Interviewer: The target is a FlgN family protein from Lachnoclostridium, with this sequence: MEKNETIKTYLCALIISLEKKEQVLIKLISITKKQKIALEAQPPNLEEFKLEVSNKEVLIKEINELDIQFESLFHKVKAYVPDVATDYALEIKKMQEMVPRVVELGVTLRGLEQQNKMKLELISTTRAKEVVNVKKSSKSVAECYRAIHNLKDNKTWLDQKK

The starting binder is a nanobody (VHH), numbered sequentially along the chain: QLQLVESGGGLVQAGGSLRLSCTASGSTYDMGWFRQGPGKEREFVAYIGFFAGITYYADSVKGRFTISRDNAKNTLYLQMNSLKSEDTAVYYCAATRKPWSTGFVWGKGTRVTVSS

Structure prediction before any mutation:
């Protein structure tokens, strides 16, 4: 029966999805660090911050697509859970080693985004006109924050705001 | 709705031990502990996988901390030994509703303070 080959194919696809998610998170962290530097400049470089928003939007969309794909593949594997636990120990071990790394990257990204959010709010109290123009030009900033929070937080509350 | 409640935090002298507990109100898959020290970002501490129970630890706690779970009580534990001042943090329990998910449900945290 092709059941075992199908299960292995789904597990390999889940591993590939985790690998891709790791790489996208590394890129998002790099961009968010650039934005942090821009906001910490004297005076804050809001033009440089804005330039990075488009790059982040692409990566956040990729994360969302990977999460949807991962969930779909997991549902297919779920039907074979007893067989997965005993027959595919090597694949499961690899995924279990990868998940902590991916989670740690997500936590790091959330911390950087919280710092940037706080700095933007501080800038808003002293440079309200300039910050408002940045927010208008960066129309999906709120969408970016929501997507990033879904990587680390309970999806129930945040996802249902849509 | 999955809820996680931590307990066991407190004040302890360096070199001492504490055991943290986290009780889940429903089914969980992967579980872990994270912490956030004063002025620092939340960081990974320990993880226990749903399948095969494989554990993983941050380098800073390896050999000193032990993660375990009791499925009958729906409870996650963190045994913390040889505590250092650097271990001072709010400790958060985390759990997934799906295996290998990075979408954690978080507890509210329990404070651990390690005095010299």

All structures and outcomes here come from computation, not from experiment.

What does the edit I54T do to the binder?

Designer: Predicted binding is essentially unchanged. The binder's Ile54 rests against the target's Gln96, which the smaller, more polar threonine only grazes. That bit of packing seems dispensable, and the starting design stays.

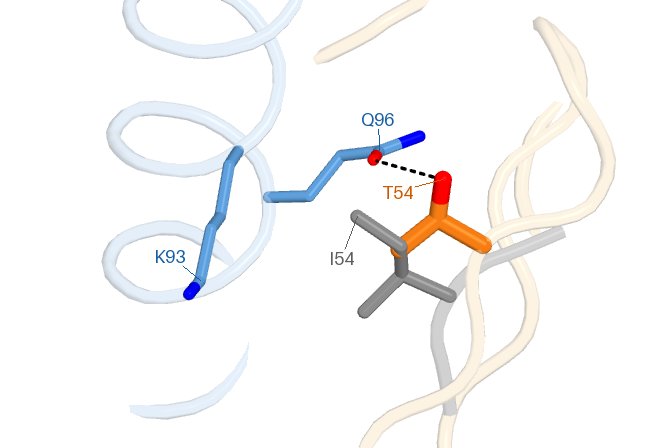
I54T beside target Lys93 and Gln96, with the old side chain gray, the new one orange and target residues blue. Only one of the repeated predictions is pictured each time, with dashes for its possible hydrogen bonds; the text follows the consensus of the predictions, so the two can differ.

Interviewer: What about Y47R?

Designer: Predicted affinity is far lower. Tyr47 covers the target's Val99 and Pro100, a nonpolar patch that probably suits a ring better than a charged arginine. The mutant cannot be placed reliably, so its new contacts are unknown.

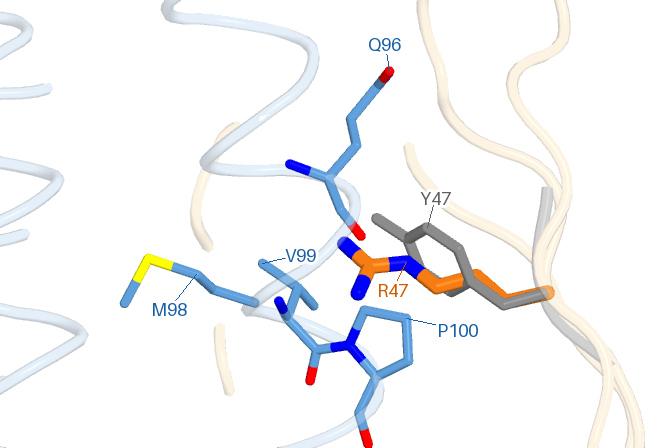
Y47R laid onto the earlier pose, near target Gln96, Val99 and Pro100.

Interviewer: How does G49H fare?

Designer: It is predicted to impair binding. Gly49 just brushes the target's Gln96. There may be no room for a histidine ring where glycine has no side chain, but no dependable structure confirms this.

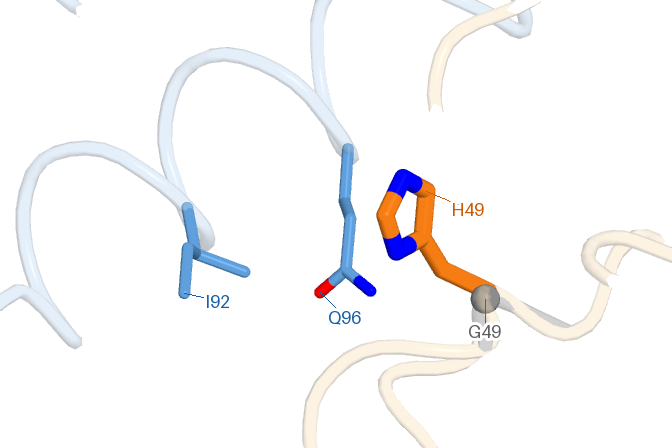
G49H overlaid on the earlier pose, with target Ile92 and Gln96.

Interviewer: And the combination Y47M/F50S/K98S/F104Q?

Designer: Predicted binding is weaker. The edits replace the rings lying on target Val99, Pro100 and Val103, along with Phe50, which hardly reaches the target. They also remove the charge behind Lys98's salt bridge to target Glu71. The mutant's position is uncertain, and no single edit can be blamed.

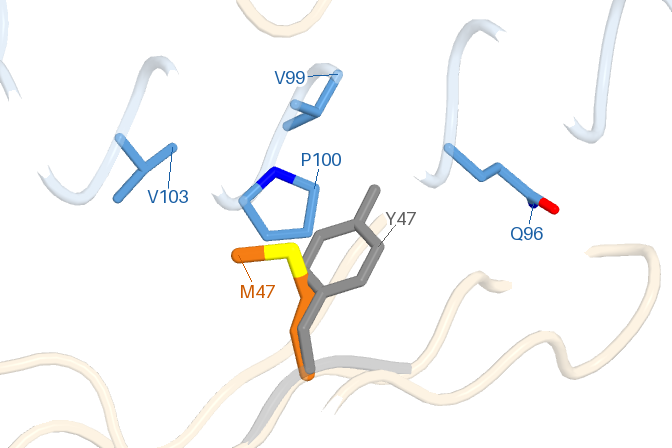
Y47M on the earlier pose, among target Val99, Pro100 and Val103.

Interviewer: What happens with G49T/F51M?

Designer: The pair is predicted to destabilize the complex severely. Phe51 sits against the target's hydrophobic Val81, Ala85 and Ile92, and makes a backbone hydrogen bond with target Gln96. Flexible methionine may fill that patch less well, or branched threonine may crowd position 49. Without a trustworthy pose, both remain possible.

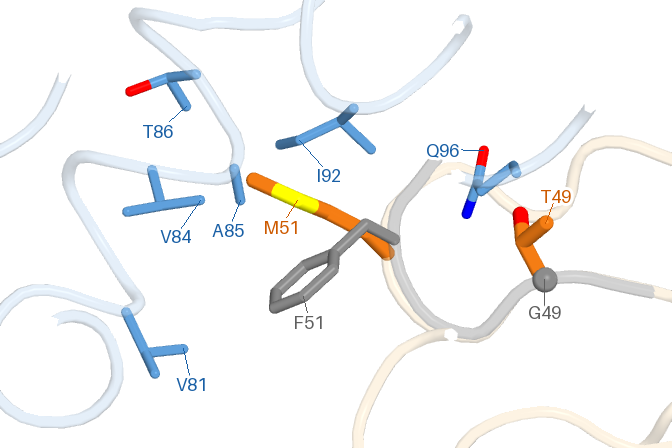
G49T/F51M laid onto the earlier pose, near target Val81, Ala85, Ile92 and Gln96.

Interviewer: How about F51L/K98F?

Designer: Predicted affinity is higher, making this the best design so far. Phe98 gives up lysine's salt bridge but still lies against target Glu71 and Phe74, and adds target Phe70. Leu51 keeps target Ala85 and Ile92 while losing Val81 and the backbone hydrogen bond. The binder also shifts, bringing Tyr47 onto target Gln96 and letting Tyr56 hydrogen-bond to target Glu97. Aromatic packing at 98 is a plausible cause, though neither edit is isolated.

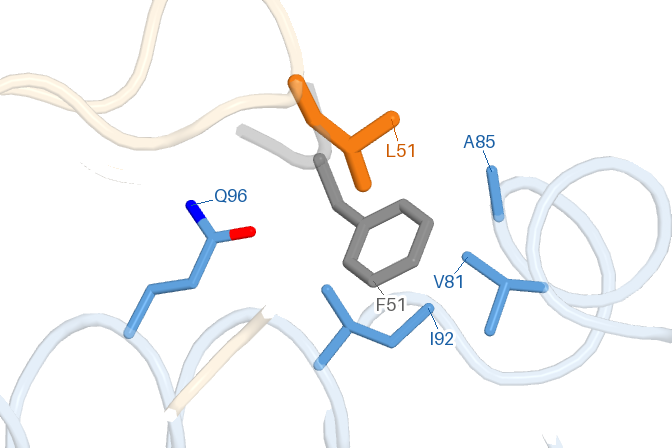
F51L with target Val81, Ala85, Ile92 and Gln96.

Interviewer: On that design, what does L51F/P99F/W100F/G103N do?

Designer: It is predicted to improve binding, and all four edits carry forward. The restored Phe51 contacts target Val81, Val84, Ala85 and Ile92. Where Pro99 meets only target Phe74, Phe99 extends along the helix to Val77, Lys78 and Val81. Phe100 trades tryptophan's contacts with target Leu14 and Phe74 for Phe70, keeping Ile92, Met95 and Gln96. Asn103 hydrogen-bonds to target Lys21 and Asp67, where glycine has no steady partner.

Elsewhere, the binder's Tyr29, Phe44 and Phe104 gain contacts too. Broader hydrophobic coverage and new hydrogen bonds may both contribute.

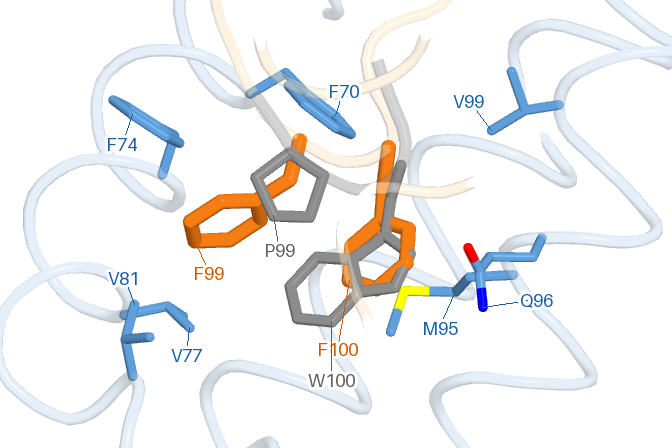
P99F/W100F among target Phe70, Phe74, Val77, Val81 and Met95.

Interviewer: What comes of Y47H/F51S?

Designer: Predicted binding is much weaker. His47 keeps target Pro100 but loses Gln96 and Val99, while little Ser51 leaves the patch around target Ala85 uncovered. The binder shifts, and its Arg42 and Phe44 lose their hold despite some new contacts elsewhere. Smaller polar side chains seem poorly matched to this largely nonpolar surface.

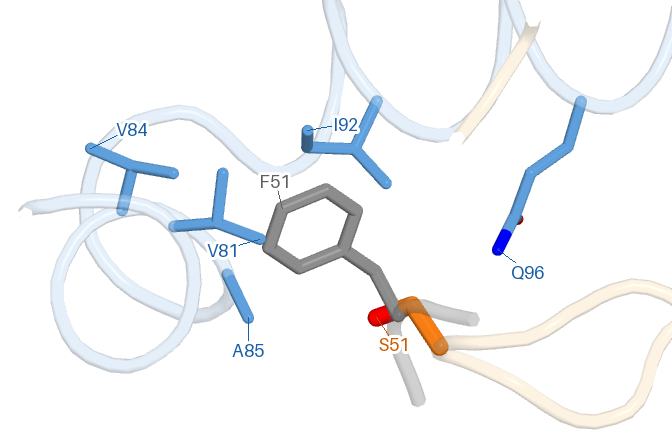
F51S beside target Val81, Val84, Ala85 and Ile92.

Interviewer: And F100Q alone?

Designer: This edit is predicted to impair binding greatly. Phe100 touches target Phe70, Ile92, Met95 and Gln96, whereas glutamine retains only Phe70. Again the pose moves, and the binder's Arg42 and Phe44 lose contacts. As this is a single edit, it suggests that the hydrophobic ring at 100 helps seat the whole nanobody.

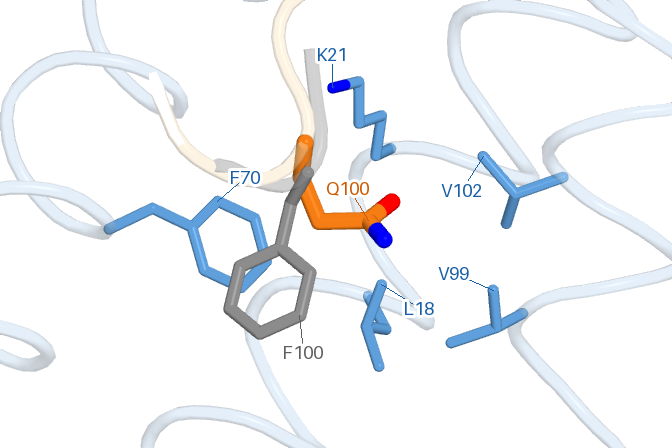
F100Q near target Leu18, Phe70 and Val99, with the old binder laid onto the new pose.

Interviewer: How does the mutant Y56R/F100L/S101M/T102S compare?

Designer: Its predicted affinity is much lower, and its placement is unresolved. In the best design so far, Tyr56 lies on target Gln96 and Glu97, while Thr102 hydrogen-bonds to target Lys21 and nestles against Val99, Val102 and Val103. Losing threonine's methyl group or the rings at 56 and 100 could loosen the fit, and methionine could crowd position 101.

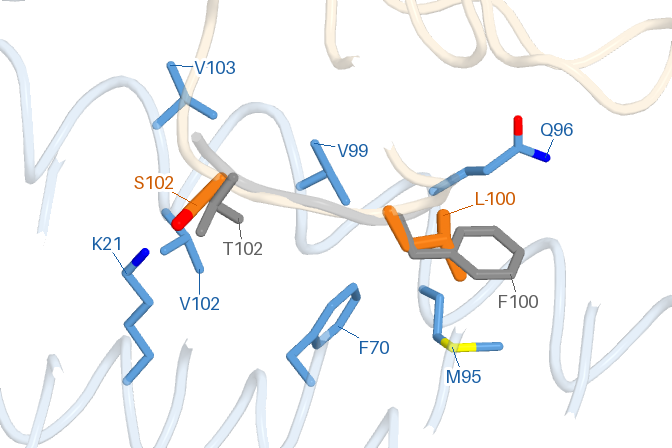
F100L/T102S on the earlier pose, with target Lys21, Phe70, Met95 and Val102.

Interviewer: What about F51V/Y56N/F98Y/F99M?

Designer: Predicted affinity is about level, so these edits are not kept. Val51 still reaches target Val81 and Ala85, Met99 holds target Phe74 and Val81, and Asn56 keeps target Glu97, although each covers less than before. Tyr98 adds target Phe70, and the binder's Glu41 gains a hydrogen bond to target Thr108. Keeping 51 and 99 hydrophobic and 98 aromatic may be enough, or gains may offset losses.

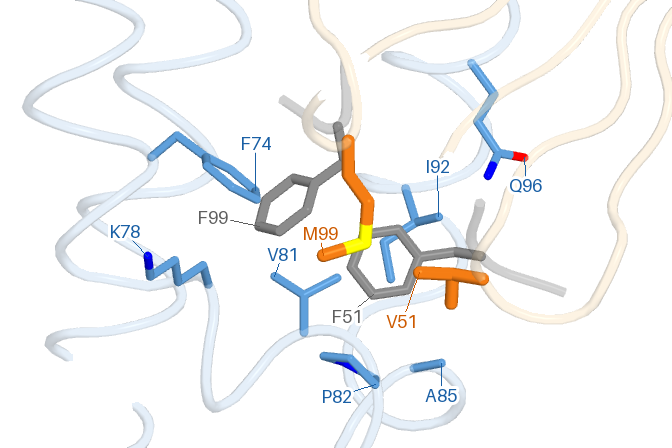
F51V/F99M beside target Phe74, Lys78, Val81 and Ala85.

Interviewer: What is the effect of F50D/T102W?

Designer: It is predicted to destabilize the complex markedly. The binder adopts a different pose, in which Asp50, replacing a marginally involved phenylalanine, forms a salt bridge with target Lys78. Trp102 finds no lasting contact, losing threonine's hydrogen bond and valine packing. Tryptophan is probably too large for that site, and a new salt bridge need not mean a better interface.

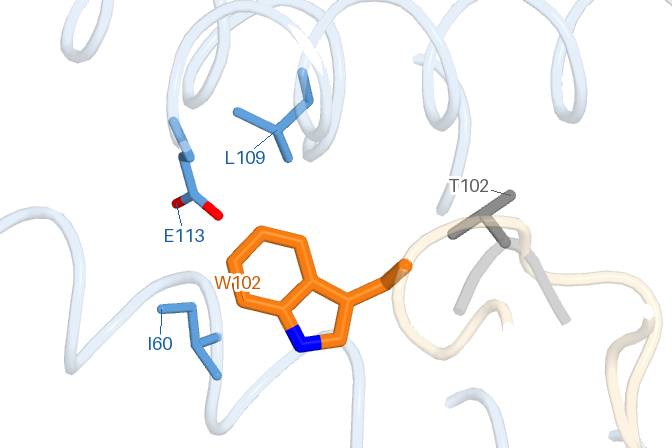
T102W near target Ile60, Leu109 and Glu113, with the old binder laid onto the new pose.

Interviewer: And I54R?

Designer: Predicted binding is stronger, and Arg54 joins the best design so far. Both isoleucine and arginine lean on target Gln96, so the contacts do not explain the gain. A long side chain with a charged tip might suit these polar surroundings in a way that short threonine does not.

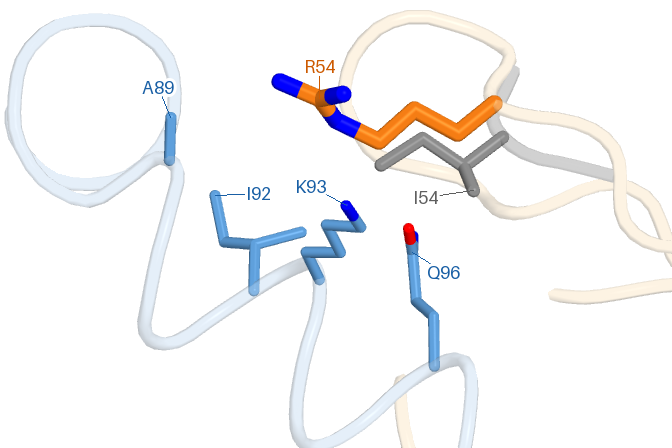
I54R with target Ala89, Ile92, Lys93 and Gln96.

Interviewer: What does S101W do?

Designer: Predicted affinity is sharply lower. Ser101 lies against target Phe70, between the binder's closely engaged Phe100 and Thr102. No reliable pose emerges for the mutant, but a bulky indole probably cannot fit without displacing that loop.

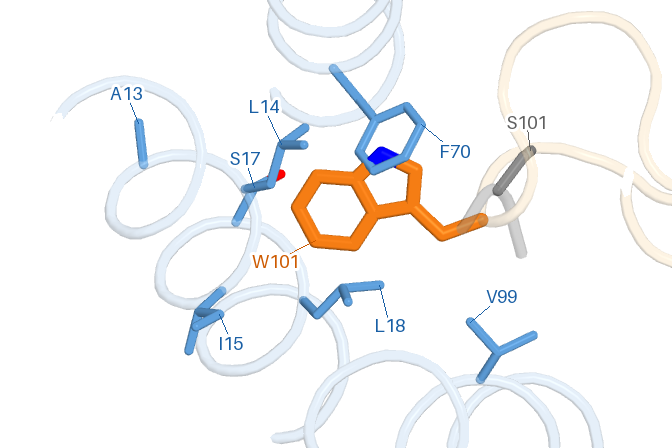
S101W overlaid on the earlier pose, near target Leu14, Leu18 and Phe70.

Interviewer: How does F98K/F100W, which restores two starting residues, turn out?

Designer: It is predicted to impair binding heavily. Lys98 regains the salt bridge with target Glu71 and still touches Phe74. Trp100 reaches target Leu11, Leu14 and Val81 but leaves Phe70 and Gln96, and the binder's Tyr29, Phe51 and Phe99 each give up some packing. The larger ring may unsettle its neighbors, or the ring at 98 may be missed. Both readings fit the earlier mutants that introduce these phenylalanines.

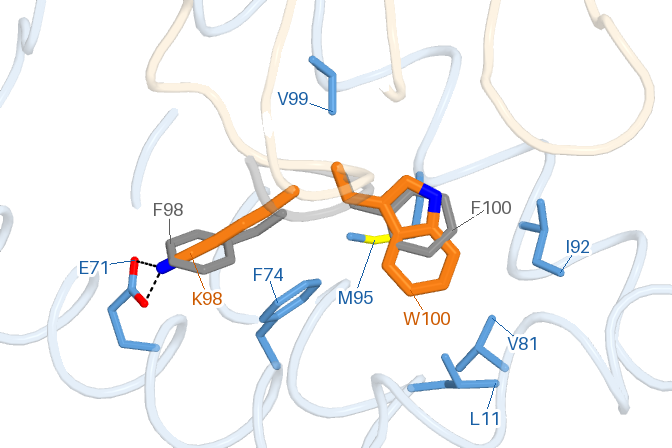
F98K/F100W among target Leu11, Glu71, Phe74, Ile92 and Met95.

Interviewer: What about F98N/T102L/N103L/F104L?

Designer: Predicted binding is far weaker, with no dependable placement. Leucine side chains cannot make the hydrogen bonds that Thr102 and Asn103 offer the target's Lys21 and Asp67 site. The rings facing target Phe74, Val99 and Val103 also disappear. Any of these losses could contribute.

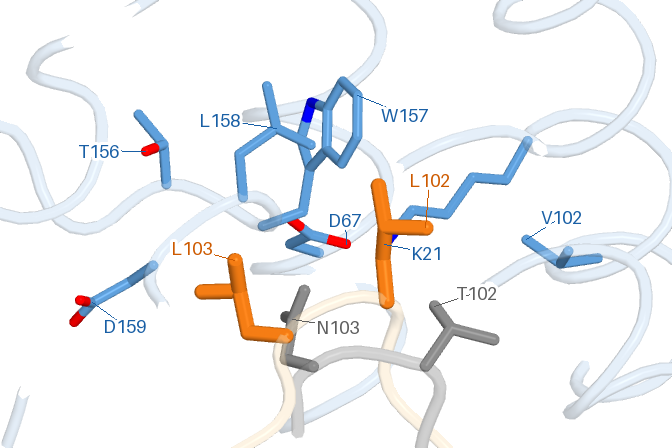
T102L/N103L on the earlier pose, with target Lys21, Asp67 and Val102.

Interviewer: How does R97I fare?

Designer: It is predicted to destabilize the complex. Arginine and isoleucine alike only skim target Phe74, so direct contacts offer no explanation. Arg97 may instead support the shape of the binder's loop.

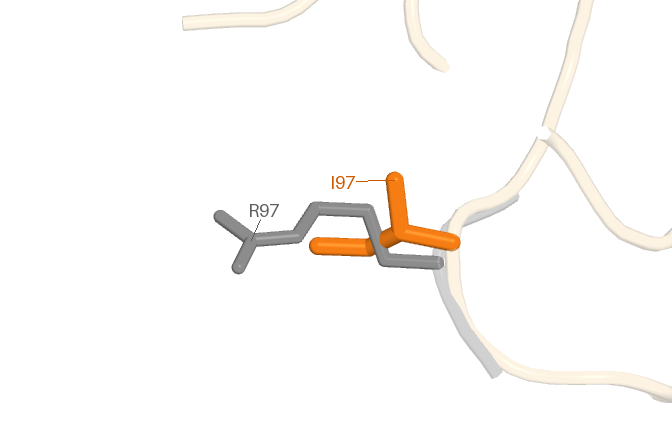
R97I, with no target residue close enough to be drawn.

Interviewer: Which design ranks highest overall?

Designer: The one carrying I54R/K98F/P99F/W100F/G103N, whose predicted binding is far stronger than the starting design's and whose interface is modelled with confidence. Its sequence is: QLQLVESGGGLVQAGGSLRLSCTASGSTYDMGWFRQGPGKEREFVAYIGFFAGRTYYADSVKGRFTISRDNAKNTLYLQMNSLKSEDTAVYYCAATRFFFSTNFVWGKGTRVTVSS

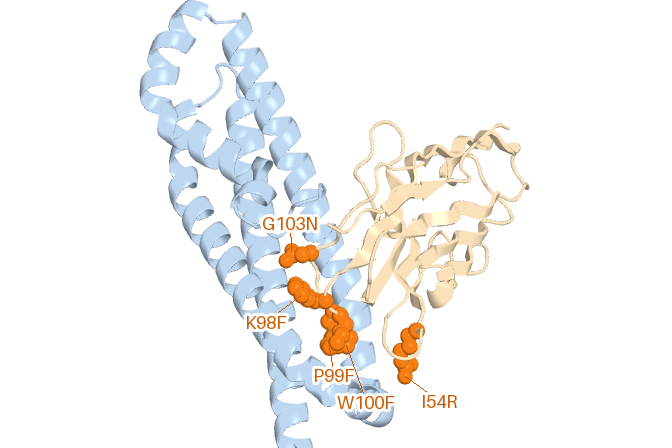
The whole final complex, with the target pale blue, the binder pale orange and side chains that differ from the start as orange spheres.

Interviewer: So what does this target want from a binder?

Designer: The predictions favor broad hydrophobic coverage of its helices. That means an aromatic residue at binder position 98 against target Phe74, hydrophobic residues at 99 and 51 along the stretch from target Phe74 to Ile92, and phenylalanine at 100 between target Phe70 and Met95. Tyr47 covers target Val99 and Pro100. Single edits support Tyr47 and Phe100 directly, while the other preferences are inferred from combinations.

They also favor compact hydrogen-bonding residues, Thr102 and Asn103, facing the target's Lys21 and Asp67, with arginine at binder positions 54 and 97. They argue against bulk at binder positions 49, 101 and probably 102, against trading the rings at 47 and 100 for charged or polar side chains, and against sacrificing packing for a salt bridge.